# Side-chain substitutions in a minibinder against a CopG family regulator

The target is a bacterial CopG family transcriptional regulator.

Target sequence: MLELKISNMYIDSYVDFQKQNFDSTLLEIKPIHQDNHGMAFDSALLDAVAQISDVSTSVAINLFSSWLIIQAEKNNMTPSFRLNGRKLLEEELKSKELLNKILEEELKTIKLRKKIEKEKK

Starting minibinder sequence: SAAERAMVRMMRRRSKKAIDFLAEKVRKPENKRTVRRLQRMLRRARTRRDLARLANEIIKLMVKVL

Structure prediction before any mutation:
């Protein structure tokens, strides 16, 4: 799973995702609520998780990157998107190829982290 | 400032879109009461902080019903 953090200015992005009716076995984005007590900002970020298909991974990555680019474009503002704590740059949100590469790298990192945790005592 | 007022207008518009979506989706009376509370909070909200609080409350309902 990819952890997505979005500025609370994009609360309607979850509505937009729901209306796309993506096949949930390919891609699913669900909001999560985390208590940000002790953080320096006033709950400015919304948390979500993205589940990306292990079987049709390339298709799912392409759908997710397309959705992200649309959200970034339609708001006329510099987006605040974080993917597993990594801030996405404006130039990355304008390049489908670059964004797809980032998504692939983050998925590899998640798999590696899970493998390491599984092997701990 | 003009930039802050534009930010507040945008946050209000997007929160309204999310609340309207939830209003059509929720079925249980308790969730309908929550939607009415969110609508009231939206009408009363004036500042970015108010709308940030509202966004958190919207997310709580989304997590429950989505």
């Amino acid at each position: 799973m990819l952890e997505l953090k979005i500025s609370n200015m994009y609360i309607d992005s979850y509505v937009d995702f729901q209306k796309q009716n993506f096949d949930s076995t390919l891609l699913e984005i669900k909001p999560i609520h985390q208590d940000n007590h002790g953080m320096a900002f006033d709950s400015a970020l919304l948390d979500a998780v993205a589940q990306i298909s292990d079987v049709s991974t390339s298709v799912a990555i392409n759908l997710f990157s397309s959705w992200l680019i649309i959200q970034a474009e339609k708001n006329n503002m510099t987006p605040s998107f974080r993917l597993n704590g990594r801030k996405l740059l404006e130039e990355e949100l304008k390049s489908k190829e670059l964004l797809n590469k980032i998504l692939e790298e983050e998925l590899k990192t998640i798999k590696l982290r899970k493998k390491i945790e599984k092997e701990k005592k | 400032s003009a930039a802050e007022r534009a930010m507040v207008r945008m946050m209000r518009r997007r929160s309204k879109k999310a609340i309207d979506f939830l209003a059509e989706k929720v079925r249980k009376p308790e969730n309908k009461r929550t939607v009415r509370r969110l609508q009231r909070m939206l009408r009363r909200a004036r500042t970015r902080r108010d709308l940030a609080r509202l966004a958190n409350e919207i997310i709580k309902l989304m997590v429950k019903v989505l």

All structures and binding effects described here are computed rather than measured, and may be mistaken.

## Helices 1 and 2

The first variant, Arg14→Gln in binder helix 1, is predicted to bind about as tightly as the starting design. The arginine forms a salt bridge with target Asp12 and hydrogen bonds to target Asn75 and the backbone of target Met9, whereas glutamine only rests against Asp12. The binder also shifts, loosening its hold on target Met9 and Met77 while gaining contact with target Ile11, Val15 and Ala44. These gains may offset the lost polar interactions. The starting design is retained.

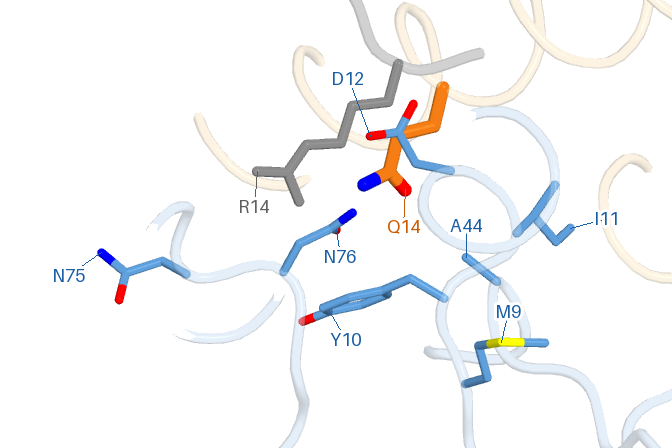
Arg14→Gln, with the old side chain in gray, the new one in orange and target residues, including Met9, Asp12 and Asn75, in blue. Only one of the repeated predictions is pictured each time, with dashes for its possible hydrogen bonds; the text counts only contacts that most of the models share.

Leu42→Phe, in helix 2, comes out far ahead in the prediction. Neither side chain makes a steady contact with the target, but the pose changes: binder Leu66 reaches target Tyr14, binder Met7 and Met10 leave target Met9, and Met7 also leaves target Met77. The larger ring may alter how the binder's helices fit together, although the contacts alone do not explain so large a gain. This variant becomes the best design so far, and Phe42 is carried forward.

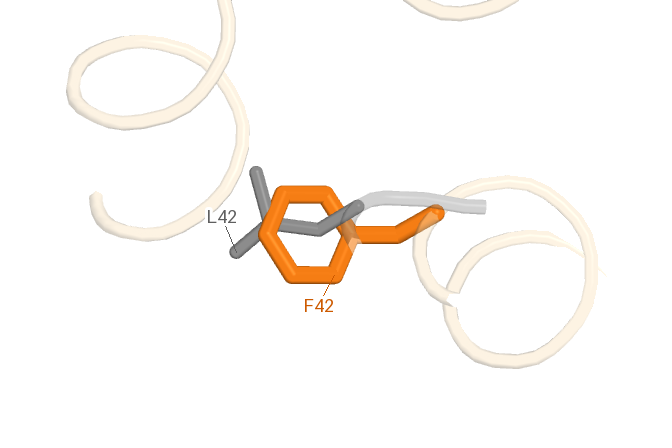
Leu42→Phe, with no target residue near enough to be drawn.

## The surface around target Ile11

Ala55→Leu, in helix 3, is expected to reduce affinity relative to the Phe42 design. Alanine fits against target Ser43 and Ala44, and leucine exchanges these neighbours for target Ile11. New contacts of binder Ala52 with target Phe41 and of binder Met62 with Ile11 do not compensate. A small side chain probably lets this part of the helix lie closer to the target, and Ala55 stays.

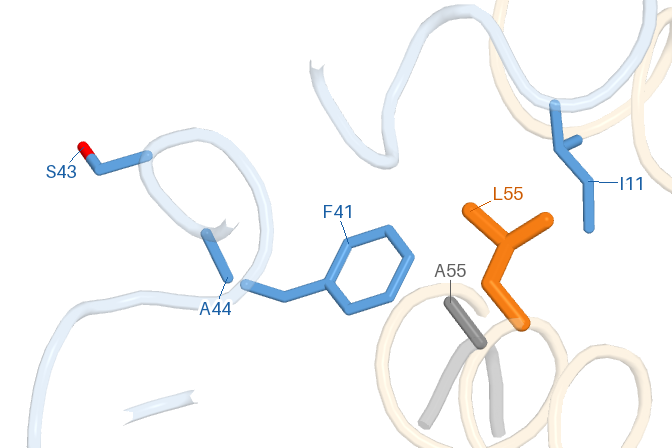
Ala55→Leu beside target Ile11, Phe41, Ser43 and Ala44.

With Met62→Phe, two turns further along helix 3, the design is predicted to bind more weakly. Methionine lies against target Tyr14, and phenylalanine keeps that contact while adding target Ile11 and Pro31. The wider hydrophobic contact brings no benefit, perhaps because a rigid ring adapts to this surface less readily than a flexible chain. The substitution is set aside.

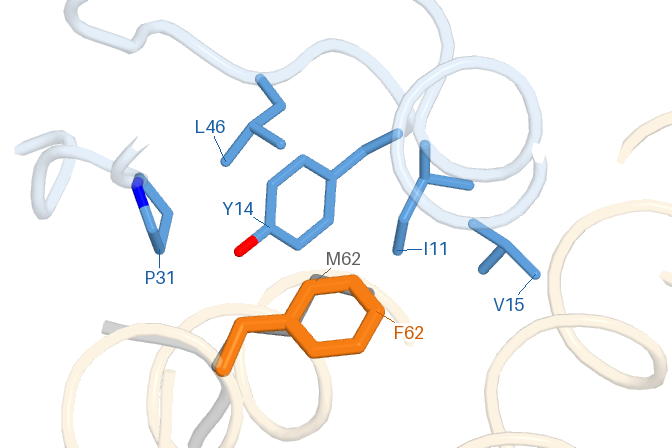
Met62→Phe among target Ile11, Tyr14, Val15, Pro31 and Leu46.

Back on helix 1, Arg14→Ile comes out behind the best design so far in the prediction. In the current pose the arginine lies along target Tyr10 and Asp12 and forms salt bridges with target Asp12 and Asp42. Isoleucine keeps the packing and reaches target Ile11, but it cannot pair with either carboxylate, and binder Ala18 and Ile58 lose their own contact with Ile11. Binder Arg13 takes up a salt bridge to Asp12, apparently without making good these losses. Arg14 is kept.

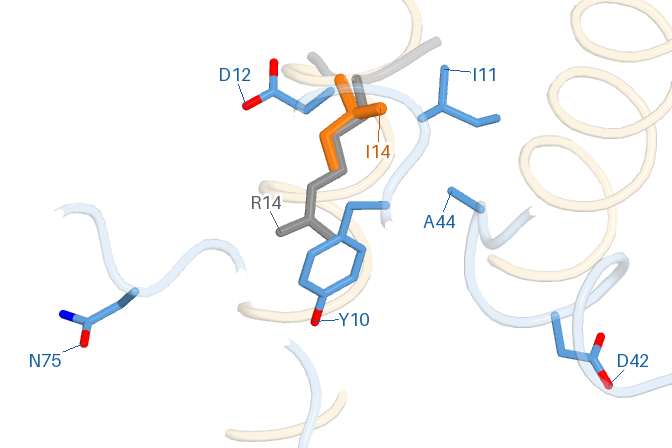
Arg14→Ile with nearby target residues, including Tyr10, Ile11, Asp12 and Asp42.

The variant Ile59→Gly, in helix 3, is predicted to bind far more tightly. Isoleucine sits against target Ile11 and Leu46, while glycine only grazes target His33 and Leu46. Around it the contacts rearrange: binder Met62 moves from target Tyr14 to Leu46, binder Leu66 moves from Tyr14 to target Gln18, and binder Met10 meets target Tyr10, although binder Ala18 parts from Ile11.

Glycine usually costs both helix stability and hydrophobic contact. A plausible reading is that removing the branched side chain lets helix 3 settle into a position that suits its other residues better. The design with Phe42 and Gly59 is now the best design so far.

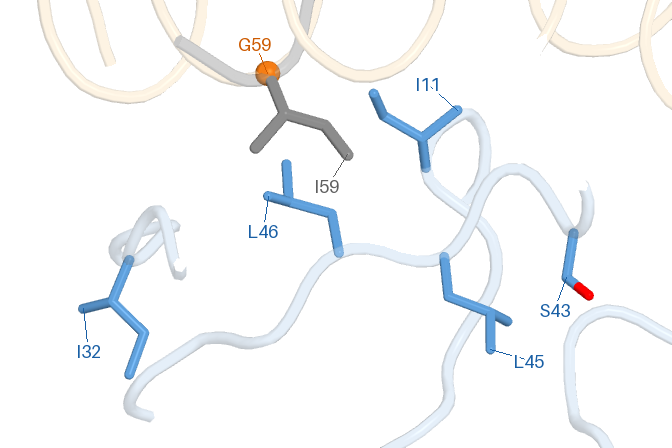
Ile59→Gly facing target Ile11, Ile32, Ser43, Leu45 and Leu46.

## The two ends of helix 3

A large loss of affinity is expected from Arg48→Phe, near the start of helix 3. The arginine forms a salt bridge with target Asp42, and phenylalanine instead leans on the adjacent target Phe41. No other contacts change, which suggests that charge pairing is worth much more here than an aromatic contact. Arg48 remains in place.

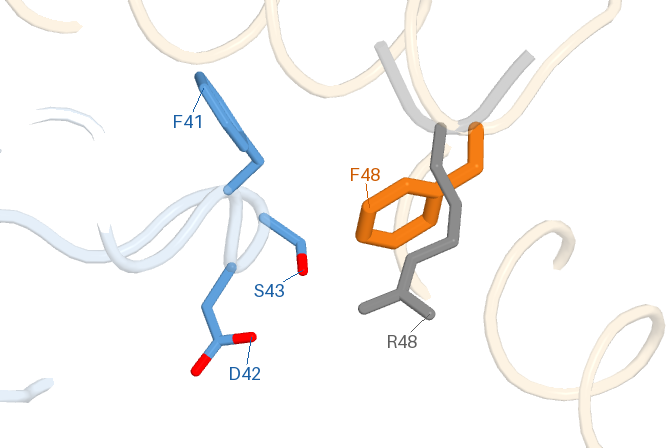
Arg48→Phe next to target Phe41, Asp42 and Ser43.

Toward the other end of the helix, Met62→Ile falls far behind in the prediction. Methionine now reaches target Leu46, whereas isoleucine contacts target Tyr14 and Pro31, and binder Leu66 returns to Tyr14. The disturbance extends to helix 1, where Met10 loses target Tyr10, Arg14 loses its salt bridge to target Asp12, and Lys17 no longer lies against that residue. A shorter, branched side chain seems to undo part of the arrangement that came with Gly59, and it is not adopted.

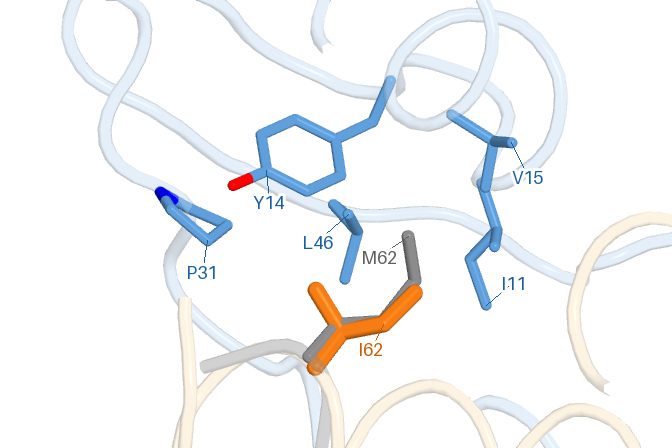
Met62→Ile with target Ile11, Tyr14, Val15, Pro31 and Leu46.

## Helix 1 at target Asp12 and Asp42

Arg14→Gly is predicted to bind far more weakly than the best design so far. In that design the arginine runs along target Tyr10 and Asp12, pairs with the Asp12 carboxylate, and hydrogen bonds to target Asn76 and the backbone of target Asn75. Glycine has no side chain to do this work and may also loosen the helix. The variant cannot be placed reliably on the target, so its contacts are unknown, and it is dropped.

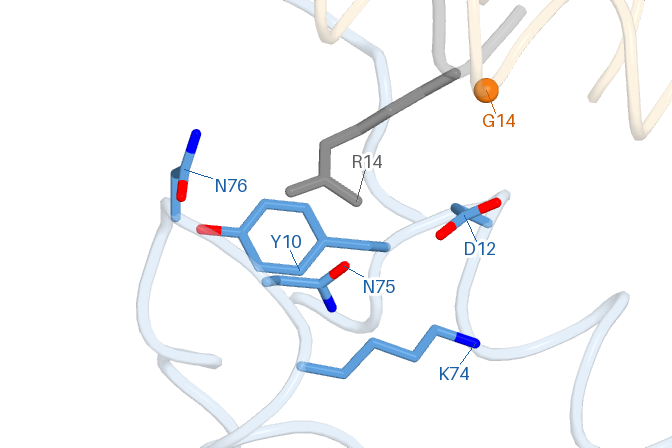
Arg14→Gly near target Tyr10, Asp12, Lys74, Asn75 and Asn76.

One turn earlier, Met11→Lys is expected to reduce affinity sharply. Methionine rests against target Asp42, and lysine preserves this contact and adds a hydrogen bond to the Asp42 backbone, though no salt bridge forms. The contacts do not account for the loss. One possibility is that the lysine gives up surrounding water without gaining a charged partner. Met11 is retained.

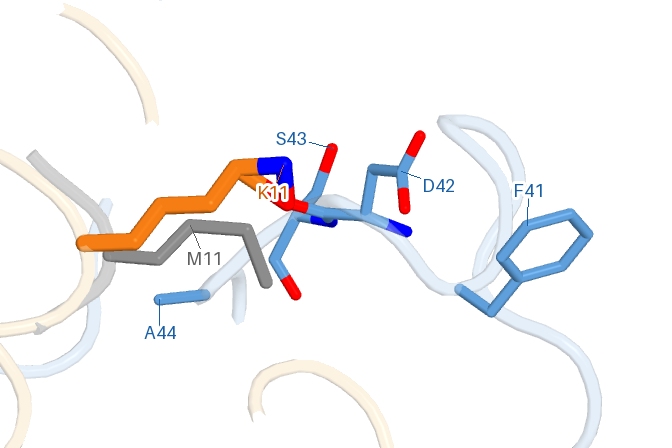
Met11→Lys alongside target Phe41, Asp42, Ser43 and Ala44.

## Helix 3 at target Ile11, Leu46 and His33

The prediction puts Ile58→Trp far behind the best design so far. Isoleucine makes a compact aliphatic contact with target Ile11, and with tryptophan no dependable binding arrangement emerges. The indole ring is probably too large for the space, although such an uncertain structure cannot establish a particular clash. Ile58 stays.

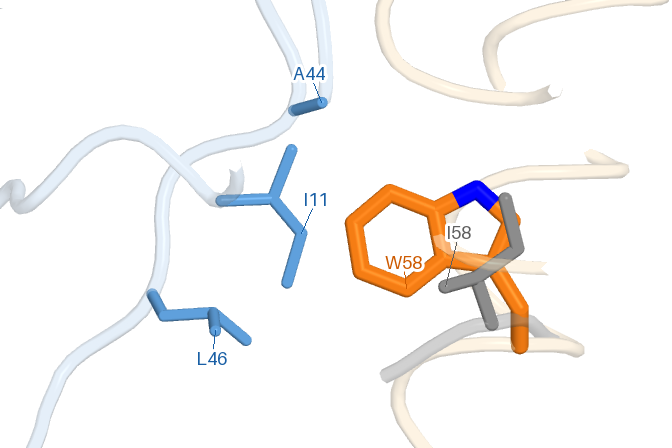
Ile58→Trp opposite target Ile11, Ala44 and Leu46.

For Met62→Trp, much weaker binding is predicted. Methionine contacts target Leu46, while the position of the tryptophan variant is too uncertain for contacts to be assigned. Together with the phenylalanine and isoleucine variants, this suggests that the site needs a slender, flexible side chain and that hydrophobicity alone is insufficient. Met62 is kept.

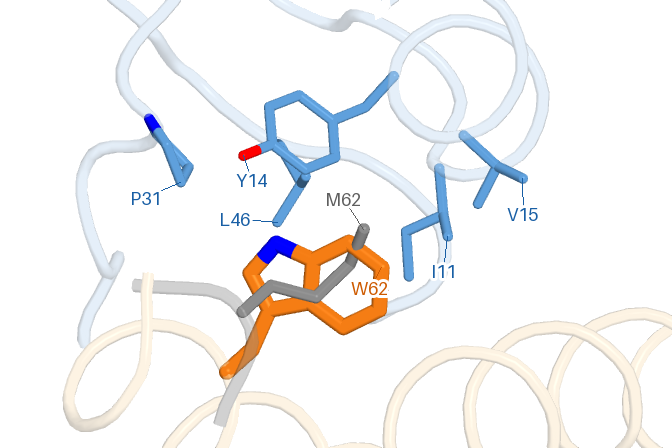
Met62→Trp amid target Ile11, Tyr14, Val15, Pro31 and Leu46.

Lys60→Gln leaves the expected affinity essentially unchanged. Lysine lies against target His33, and glutamine has no lasting contact with the target. The lysine's contact therefore seems to contribute little, possibly because binder Asn56 and Val63 also engage His33. The substitution is not carried forward.

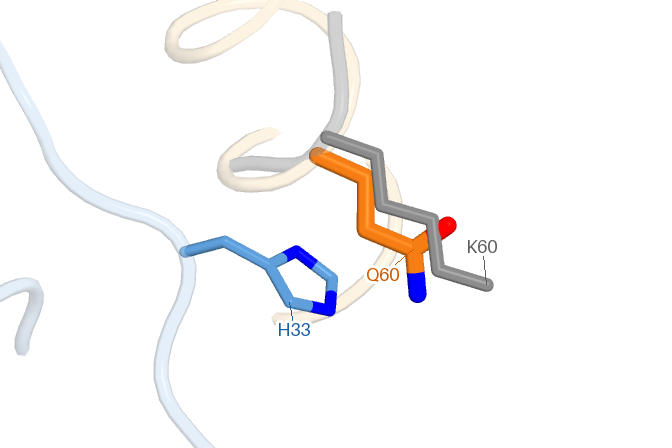
Lys60→Gln beside target His33.

## Along the binding face of helix 1

Near the binder's N terminus, Met7→Gln is predicted to weaken binding. Both side chains only brush target Asp42, so the contacts offer no clear explanation. The more polar glutamine may affect the binder's own packing. The design keeps Met7.

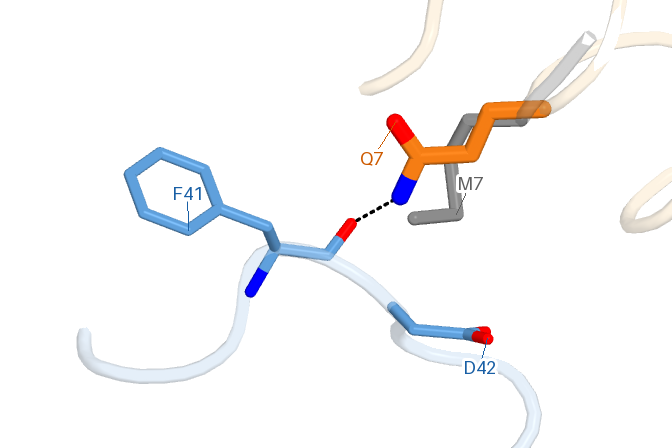
Met7→Gln near target Phe41 and Asp42.

Arg14→Ala comes out far behind in the prediction. Alanine cannot reproduce the arginine's salt bridge to target Asp12 or its hydrogen bonds to target Asn75 and Asn76, and the modelled complex is unreliable. Because alanine favors helices, the similar result with glycine is unlikely to reflect backbone flexibility alone. Position 14 appears to prefer a long polar side chain, which also fits the loss with isoleucine and the tolerance of glutamine in the starting design. Arg14 remains.

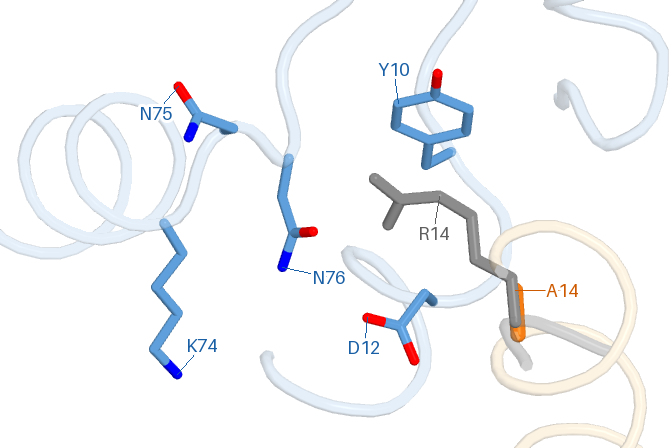
Arg14→Ala with target Tyr10, Asp12, Lys74, Asn75 and Asn76.

Phe21→Ile is expected to reduce affinity greatly. The phenyl ring spreads over Val15, Gln18 and Lys19 on a target helix, whereas the isoleucine variant finds no well-defined placement. A smaller, branched side chain probably cannot span this surface, and the substitution is discarded.

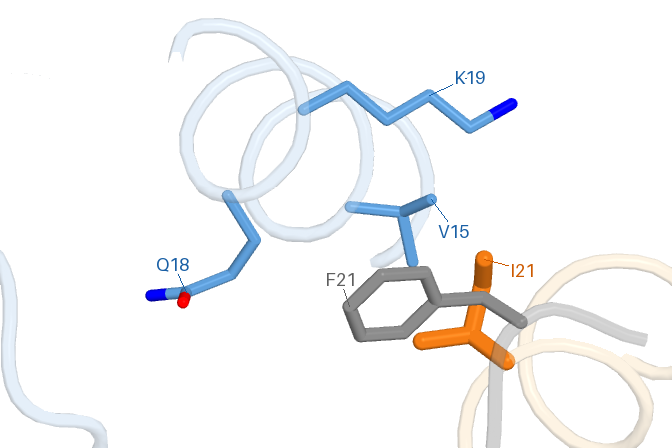
Phe21→Ile facing target Val15, Gln18 and Lys19.

## The interface as a whole

The best design overall is Leu42→Phe + Ile59→Gly. It is predicted to bind far more tightly than the starting design, and its interface is modelled with confidence.

Final sequence: SAAERAMVRMMRRRSKKAIDFLAEKVRKPENKRTVRRLQRMFRRARTRRDLARLANEIGKLMVKVL

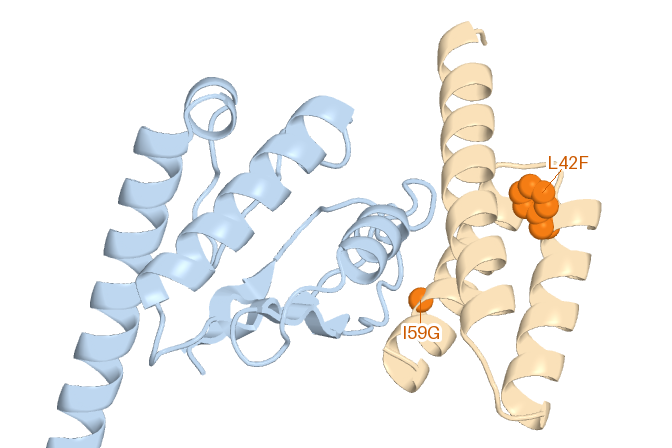
The whole final complex, with the target in pale blue, the binder in pale orange and the Leu42→Phe + Ile59→Gly substitutions as orange spheres.

The predictions favor a binder that meets this target with helices 1 and 3, combining hydrophobic packing with well-placed positive charge. Binder Arg14 pairs with target Asp12 and hydrogen bonds to target Asn75 and Asn76, while binder Arg48 pairs with target Asp42. Binder Lys17 bridges to target Asp12 and Asp16, although no variant tests it.

For packing, the predictions favor a broad aromatic ring at binder position 21, a moderately sized aliphatic residue at 58 against target Ile11, and a flexible methionine at 62 against target Leu46. Small residues are preferred at binder positions 55 and 59, and phenylalanine at 42 appears to help indirectly. Binder position 60 accepts either lysine or glutamine.

The changes to avoid, by the same predictions, are short or nonpolar residues at binder position 14, a ring in place of the charge at 48, and polar replacements for the methionines at 7 and 11. Added bulk at 55 or 58, isoleucine at 21 or 59, and branched or aromatic side chains at 62 are likewise disfavored.